The target was an HTH deoR-type domain-containing protein from Eubacteriales.

Target sequence: MRPNERRRKILELMNLRRYDTMQHLAEEFGVSRMTIYRDFLTLAEEYPFIHTIGRSGGVSLPDGYYLSRKYLSPDQADAIRRNLNNVTAQDREIFQSILNDFAWSE

Starting antibody Fv, with heavy (HC) and light (LC) chains each numbered sequentially: VH: EVQLVQSGAEVKKPGSSVKVSCKASGYTFTYHAISWVRQAPGQGLEWMGEIDPERDSAYYAQKFQGRVTITADESTSTAYMELSSLRSEDTAVYYCARRGPLRDPLDYWGQGTLVTVSS VL: NFMLTQPHSVSESPGKTVTISCTRSSGSIDELLLQWYQQRPGSAPTTVIYRGDKRASGVPDRFSGSIDSSSNSASLTISGLKTEDEADYYCQSYDFDFDELVFGGGTKLTVL

Folding the sequences together gives this model.
Amino acid sequence: MRPNERRRKILELMNLRRYDTMQHLAEEFGVSRMTIYRDFLTLAEEYPFIHTIGRSGGVSLPDGYYLSRKYLSPDQADAIRRNLNNVTAQDREIFQSILNDFAWSE
Amino acid sequence: EVQLVQSGAEVKKPGSSVKVSCKASGYTFTYHAISWVRQAPGQGLEWMGEIDPERDSAYYAQKFQGRVTITADESTSTAYMELSSLRSEDTAVYYCARRGPLRDPLDYWGQGTLVTVSS
Amino acid sequence: NFMLTQPHSVSESPGKTVTISCTRSSGSIDELLLQWYQQRPGSAPTTVIYRGDKRASGVPDRFSGSIDSSSNSASLTISGLKTEDEADYYCQSYDFDFDELVFGGGTKLTVL
């Protein structure tokens, strides 16, 4: 299975399961735990995965976050946050509303 | 804004224990692991362990296994690190730090807690 | 466990370029697991570089990171040195065999 196809399947499974361990996914896809970890690092550029280290640790999607909704990527949201003070006060309120509605915040 | 606020400095005698608190705010506490890192005077950073608050599971560096206990209280958004059987070489600044969401840095750090162990 | 070895200190003049190395003792260095922190005196560390070459928010583009697989090392490069860059710098990686974060020994950067 190609890496991009595996990552897409991982994303679909995580949207359904909400939580899984890297060990279980490694066994399911027939790859090493390190390979699954690298997949999540790649996916985390776009999706708000939560991770803990260790073999009993795992990865989850935040409660209420689903792929069927359109959200800003973490990089897109961070770019807006960095520039909030560089815009007019009127635009700042609008950009804050975009963050509130479409950024996954913790 | 994300903040980690630690308890104040402590002076301890050899053989006693210390428990340092780390209160988190500005984010969903259970979404991020909390690591504990210490730094002896003039020395480098040393990772002690970490807790996953959602699963209530802790992992410890081998060097500290058996002497350190890391816990979390979800209701107060507070992590704790307890180090027992203190020795003079445990004199250090103890930091708590939040793990980033799969971006892997310790992205927010507490202000540090000086623990001095002297007779 | 593997170790991350850094030079104890480096110094250079304002406006010049300095490179701080971080060599992994065993197993292959992995850019995706490699971070750099800056620590100014009396302060907690802050992230400078993550995943080998990505700058943290607010970090100037004169800071860059790289990996050299042939020497099993990472490098933090700071160009256009400023006096405010004077700090301790730590590399950090993850030991998958023991599930531990590993810090390098640290490098004191002095800007003359």
């Amino acid at each position: 299975m190609r890496p991009n196809e595996r990552r897409r399947k991982i994303l679909e499974l995580m949207n359904l399961r909400r939580y899984d361990t890297m060990q279980h996914l490694a066994e399911e896809f027939g790859v090493s735990r390190m390979t699954i970890y690298r997949d999540f690092l790649t996916l985390a550029e776009e999706y708000p995965f939560i991770h803990t280290i260790g073999r009993s640790g795992g990865v989850s999607l935040p409660d209420g976050y689903y792929l069927s909704r359109k959200y800003l990527s973490p990089d897109q949201a961070d770019a807006i946050r960095r520039n909030l003070n560089n815009v007019t006060a009127q635009d700042r309120e609008i950009f804050q509303s975009i963050l509130n509605d479409f950024a996954w915040s913790e | 804004e994300v903040q980690l606020v630690q308890s104040g400095a402590e002076v301890k005698k050899p053989g006693s224990s210390v428990k340092v608190s780390c209160k988190a705010s500005g984010y969903t506490f259970t979404y991020h692991a909390i690591s504990w890192v210490r730094q002896a005077p003039g020395q480098g950073l040393e990772w002690m362990g970490e807790i996953d608050p959602e699963r209530d599971s802790a992992y410890y560096a081998q060097k500290f296994q058996g002497r350190v206990t890391i816990t979390a209280d979800e209701s107060t958004s507070t992590a704790y690190m307890e180090l027992s059987s203190l020795r003079s070489e445990d004199t250090a600044v103890y930091y708590c730090a939040r793990r980033g969401p799969l971006r892997d840095p310790l992205d927010y750090w507490g202000q540090g807690t000086l623990v001095t162990v002297s007779s | 466990n593997f170790m991350l070895t850094q030079p104890h200190s480096v110094s250079e003049s304002p406006g010049k370029t300095v490179t701080i190395s971080c060599t992994r003792s065993s197993g292959s260095i992995d850019e995706l697991l490699l971070q750099w922190y800056q620590q100014r005196p009396g302060s907690a560390p802050t992230t400078v570089i993550y995943r080998g070459d990505k700058r943290a928010s607010g970090v100037p583009d004169r800071f860059s990171g790289s990996i050299d697989s042939s020497s099993n090392s990472a490098s933090l490069t700071i160009s256009g040195l400023k006096t405010e860059d004077e700090a301790d710098y730590y590399c950090q990686s993850y030991d998958f065999d023991f599930d531990e974060l590993v810090f390098g020994g640290g490098t004191k950067l002095t800007v003359l």

All structures and effects on binding described here were computed, and none was tested experimentally.

The first variant combined HC R55N, Y59D and L102F with LC F96L. In the starting design, HC R55 touched target Y19, HC Y59 touched target G54, HC L102 lay against target F40, A44 and H51, and LC F96 met target R33, M34 and Y37. Predicted binding was reduced, and the starting design remained the parent sequence. The complex could not be modelled reliably, so the loss could not be traced to any one substitution.

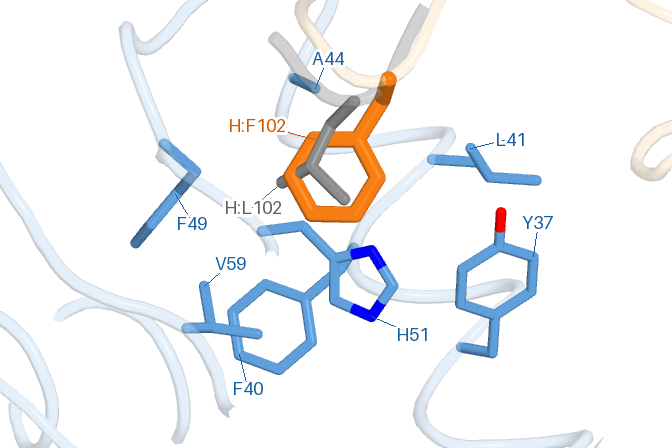
HC L102F is shown with the old side chain in gray, the new one in orange, and target Y37, F40, L41, A44 and H51 among the residues in blue. These views use one predicted model apiece and draw its polar contacts as dashes; some don't hold up in repeat predictions, and the text doesn't count them.

LC R51N replaced an arginine that formed a salt bridge with target E45. Predicted binding was essentially unchanged, and the substitution was not kept. The asparagine made no stable target contact, while LC D99 gained a hydrogen bond to the backbone of target R55. The salt bridge was probably either of little value or offset by that bond.

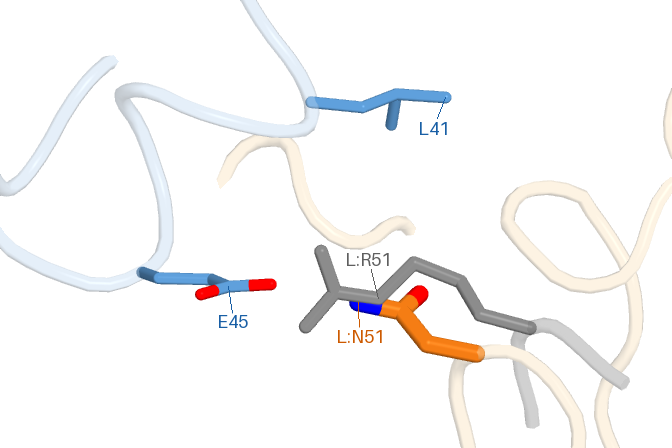
LC R51N is shown with target L41 and E45.

HC R99K was paired with LC L32D. The arginine had only grazed target H51 and I53, and the leucine had rested against target R38 and L41. The modelled interaction became stronger, and both substitutions entered the parent sequence. HC K99 packed against target H51 and I53 and hydrogen-bonded to the histidine, while LC D32 formed a salt bridge with target R38 and still touched L41. A better-fitting lysine, a complementary charge, or both may have accounted for the gain.

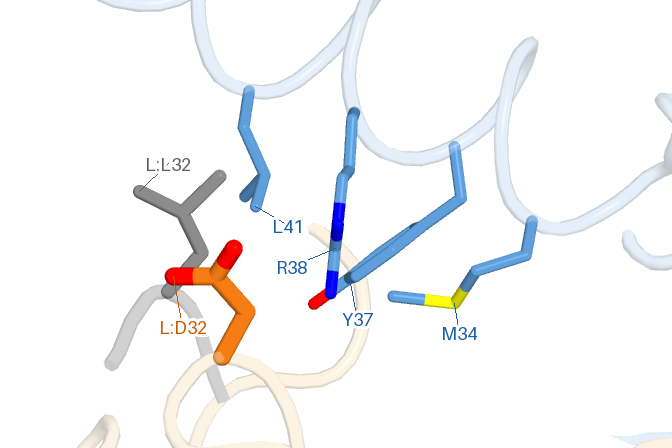
LC L32D is shown with target M34, Y37, R38 and L41.

The next variant carried HC Y31R and D52E with LC F96A and L101H. HC Y31 had contacted target I50 and P62, HC D52 target T52, LC F96 target R33, M34 and Y37, and LC L101 target I53. Predicted binding was much weaker, and the variant was discarded. No dependable pose emerged, although the removal of several hydrophobic contacts at once was a plausible cause.

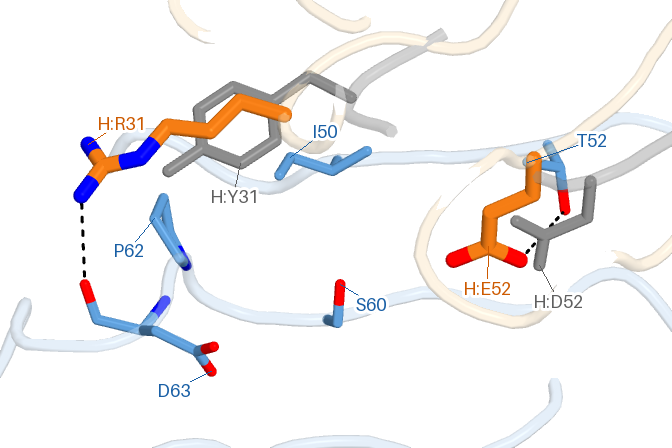
HC Y31R and D52E are shown with target I50, T52 and P62.

HC R55Y was introduced with LC L33Q, R51S and L101F. In the parent sequence, HC R55 touched target Y19, LC L33 target M34 and Y37, LC R51 target L41, and LC L101 target I53. The modelled interaction weakened sharply, and none of these was retained. The binding geometry was too uncertain for contacts to explain the result, though polar glutamine may have been a poor match for target M34 and Y37.

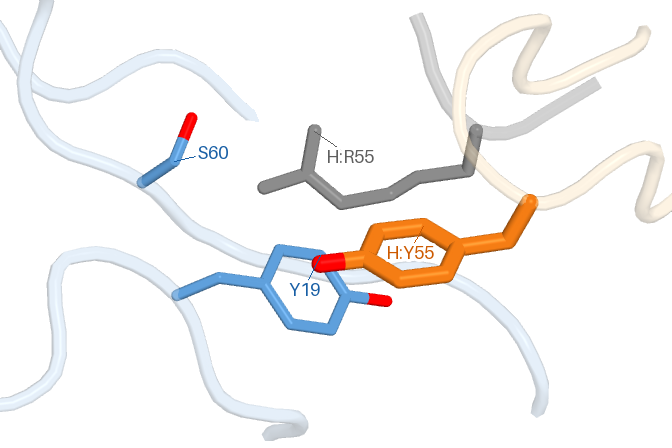
HC R55Y is shown with target Y19 and S60.

HC R103G changed a CDR-H3 arginine that packed against target Y37 and I53, hydrogen-bonded to the backbone of target T52, and bonded through its own backbone to target H51. Predicted binding was improved, and the glycine was carried forward. It only brushed target Y37 and L41, so the contacts did not explain the gain. Removing the long side chain may have relieved crowding or allowed a more favorable loop conformation.

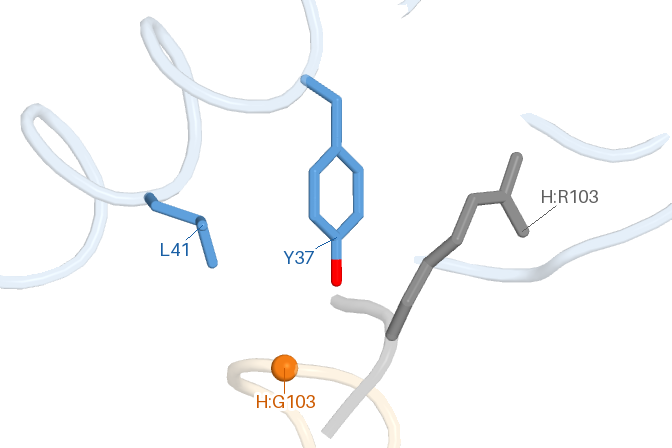
HC R103G is shown with target Y37 and L41, with the old binder laid onto the new pose.

In CDR-H2, HC R55T and Y59W replaced residues that touched target Y19 and G54, respectively. The pair gave weaker predicted binding and was dropped. The threonine still reached target Y19, whereas the tryptophan lay against target R55 instead of G54. The larger ring may have fitted this target loop less well, but its effect was not separated from that of the threonine.

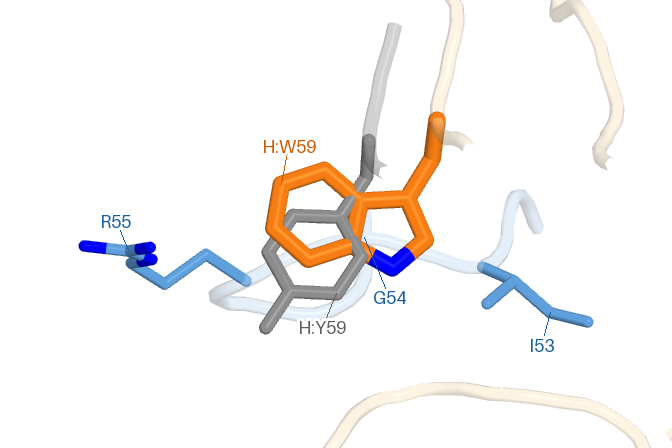
HC Y59W is shown with target I53, G54 and R55.

HC E54L and L102F were then combined with LC F96M. HC E54 had no persistent contact, HC L102 by now touched only target A44, and LC F96 lay against target R33, M34 and Y37. Predicted binding was stronger, and this variant became the parent sequence. HC F102 settled among target Y37, F40, L41, F49, I50, H51 and V59, HC L54 reached target D63, and LC M96 preserved its predecessor's contacts, including a backbone hydrogen bond to target R33. LC Y94 gained target Y37 and H51, while HC Y31 lost target I50 and HC K99 lost target I53. Aromatic filling of a largely hydrophobic pocket was a likely contributor, but HC L102F was not isolated and had also been present in the weaker first variant.

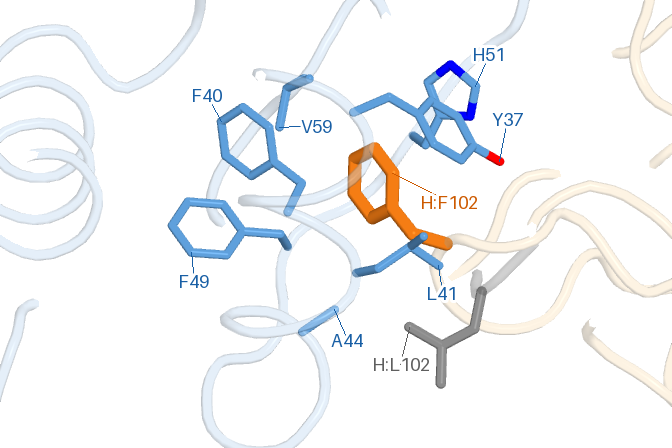
HC L102F is shown with target Y37, F40, L41, F49, H51 and V59.

Another variant joined HC P101L and D104K to LC L34I and A56P. Of the original residues, only HC D104 engaged the target steadily, through hydrogen bonds to Y37 and H51. The modelled interaction grew stronger, and all four substitutions were kept. HC L101 packed against target P48, while the other new residues made no lasting contact. HC F102 gained target M22 and a backbone-to-backbone hydrogen bond with target F49, and HC K99 gained packing against target H51. CDR-H3 may thus have seated more closely, outweighing the lost hydrogen bonds.

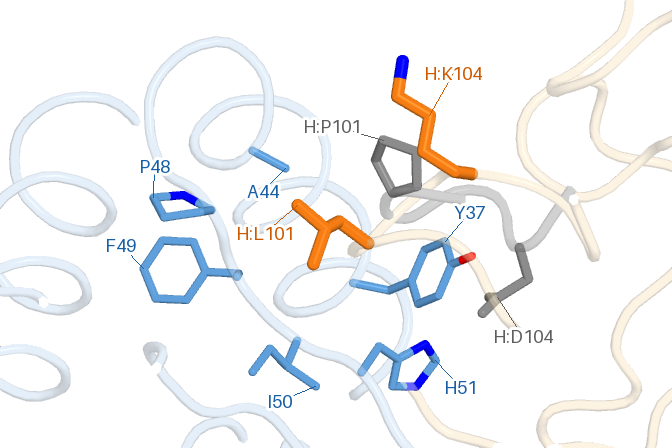
HC P101L and D104K are shown with target Y37, P48, F49 and H51.

HC K99L, F102L and K104P all fell within CDR-H3. HC K99 had touched target H51 and I53, HC F102 had occupied the pocket, and HC K104 had no regular partner. Predicted binding was greatly reduced, so the parent sequence stood. HC L99 contacted target T52 and I53, and HC P104 met target Y37. HC L102 made a backbone hydrogen bond to target Y37 but packed only against L41 and A44, and HC L101 lost target P48. Poorer pocket filling and loss of the bond to target F49 probably contributed.

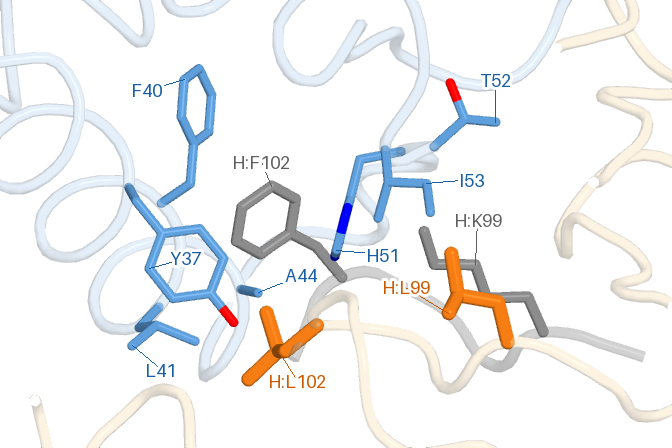
HC F102L and K99L are shown with target Y37, L41, A44, H51, T52 and I53.

HC E50L and K99S were tested with LC D30Q and M96Q. HC E50 had touched target T52 and I53 and hydrogen-bonded to the latter's backbone, and HC K99 had met target H51 and I53. LC D30 had formed a salt bridge with target R38, and LC M96 had covered target R33, M34 and Y37. This set was rejected with far weaker predicted binding. No trustworthy pose was obtained, leaving the loss of polar anchors and packing as a possible explanation only.

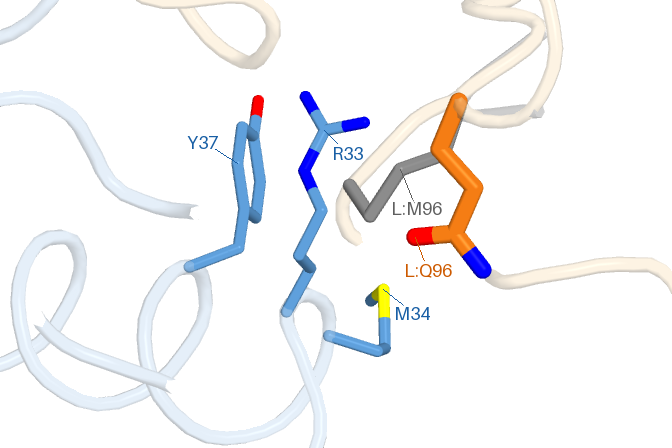
LC M96Q is shown with target R33, M34 and Y37, with the variant laid onto the earlier design's pose.

HC Y59L and F102M exchanged two aromatic residues, the first lying against target I53 and G54 and the second in the pocket. The modelled interaction got weaker, and neither was adopted. HC M102 kept most pocket contacts and the backbone bond to target F49, gaining target A44 but losing V59. HC L59 lost target G54, and LC Y94 lost target Y37. A flat ring may have packed better at either position or at both.

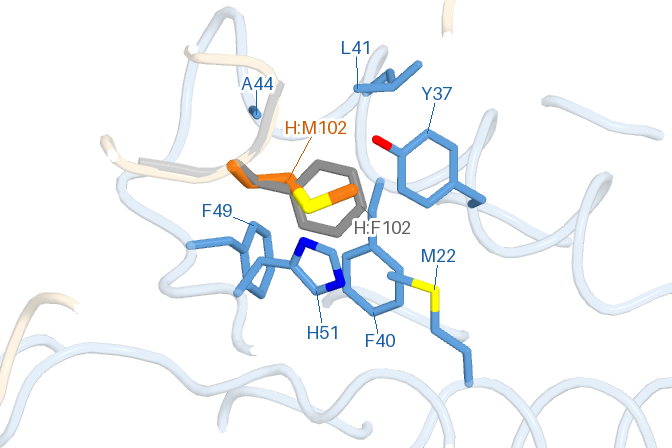
HC F102M is shown with target M22, Y37, F40, L41, F49 and H51.

HC Y31S and S57R accompanied the reversion LC D32L. HC Y31 had touched target P62, HC S57 had hydrogen-bonded to target S56, and LC D32 at this stage touched target L41. Predicted binding fell steeply, and the parent sequence was retained. HC S31 scarcely reached target I50, and neither HC R57 nor LC L32 held a contact. LC D30 lost its salt bridge with target R38, and HC K99 lost target H51. New contacts elsewhere, including LC L33 with target L41, apparently did not compensate.

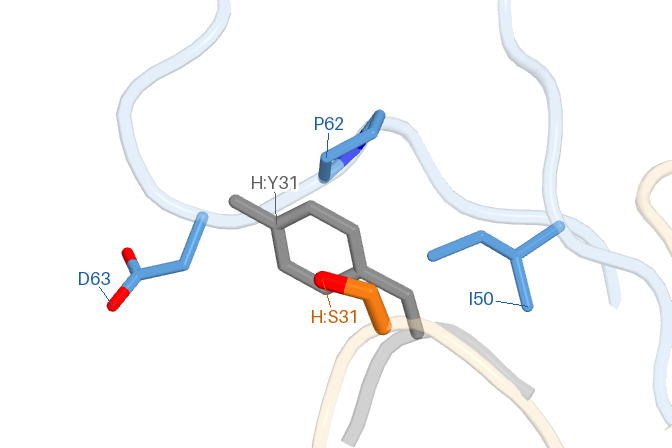
HC Y31S is shown with target I50, P62 and D63.

HC L101P and F102L and LC M96F each restored a starting residue. HC L101 had rested on target P48, HC F102 in the pocket, and LC M96 on target R33, M34 and Y37. The result was a much weaker modelled interaction, and the variant was set aside. LC F96 made the same contacts as the methionine, but HC P101 lost target P48. HC L102 lost target M22, Y37 and F49, including the backbone bond, which pointed to CDR-H3 as the likelier source of the decline.

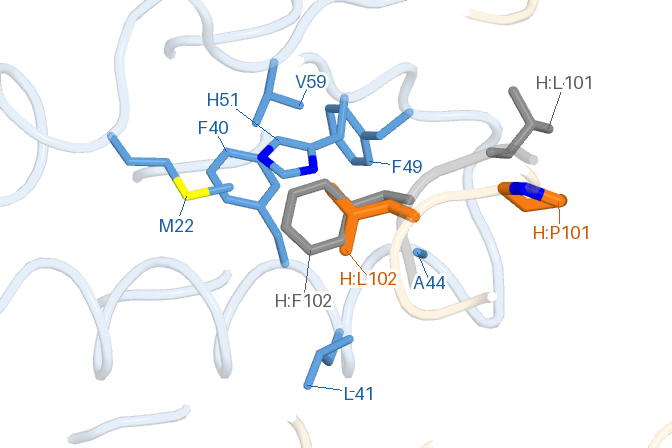
HC F102L and L101P are shown with target M22, F40, L41, F49, H51 and V59.

HC E50L, L101V and F102Q were combined with LC L101F. HC E50 had engaged target T52 and I53, HC L101 target P48, HC F102 the pocket, and LC L101 target I53. Predicted binding was strongly reduced, and the variant was not kept. The binder shifted, leaving HC Q102 in marginal contact with target A44 and E45, and HC V101 with target E106. HC L50 and LC F101 still touched target I53, but the hydrogen bond to its backbone was gone. That loss and the poor fit of a polar amide to the pocket may both have favored the shift.

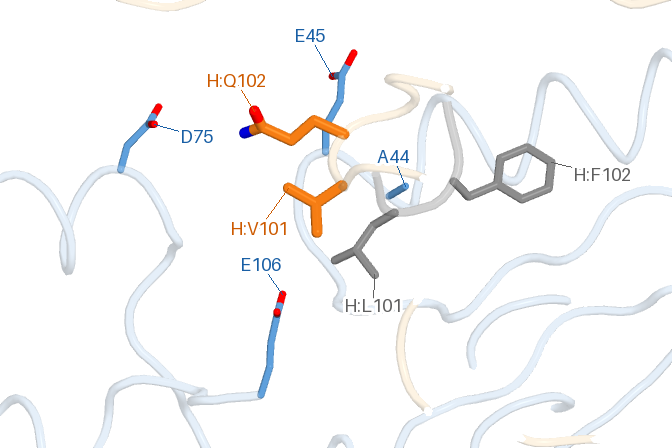
HC F102Q and L101V are shown with target A44, E45, D75 and E106, with the old binder laid onto the new pose.

The best design overall carried HC E54L, R99K, P101L, L102F, R103G and D104K with LC L32D, L34I, A56P and F96M. Its interface was modelled with confidence, and its predicted binding was far stronger than that of the starting design.

Final sequence: VH: EVQLVQSGAEVKKPGSSVKVSCKASGYTFTYHAISWVRQAPGQGLEWMGEIDPLRDSAYYAQKFQGRVTITADESTSTAYMELSSLRSEDTAVYYCARKGLFGKPLDYWGQGTLVTVSS VL: NFMLTQPHSVSESPGKTVTISCTRSSGSIDEDLIQWYQQRPGSAPTTVIYRGDKRPSGVPDRFSGSIDSSSNSASLTISGLKTEDEADYYCQSYDMDFDELVFGGGTKLTVL

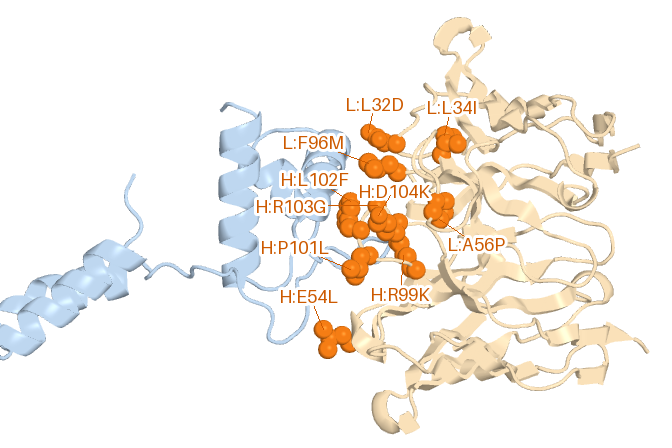
The final complex is shown with the target in pale blue, the binder in pale orange, and side chains that differ from the start as orange spheres.

Taken together, the predictions favored phenylalanine at HC 102, filling the pocket formed by target M22, Y37, F40, L41, F49, H51 and V59 and pairing with the backbone of target F49. Around it they favored leucine at HC 101 against target P48, lysine at HC 99 against target H51 and I53, and glycine at HC 103, the only substitution that improved predicted binding when tested alone. A second center was target I53, enclosed by the aromatic and aliphatic side chains of HC W47 and Y59 and LC Y94 and L101, with HC E50 bonding to its backbone. Along the target helix, the favored design placed hydrophobic LC L33 and M96 against target M34 and Y37, and acidic LC D30 and D99 opposite target R38 and R33, respectively. A salt bridge to target E45 appeared dispensable.

The predictions disfavored variants that replaced HC F102 with leucine, methionine or glutamine, put small or polar residues at LC 96, or altered HC Y31, E50, R55, Y59 or K99 or LC L101. Because those changes always came with others, they marked combinations to avoid without establishing the cost of each substitution.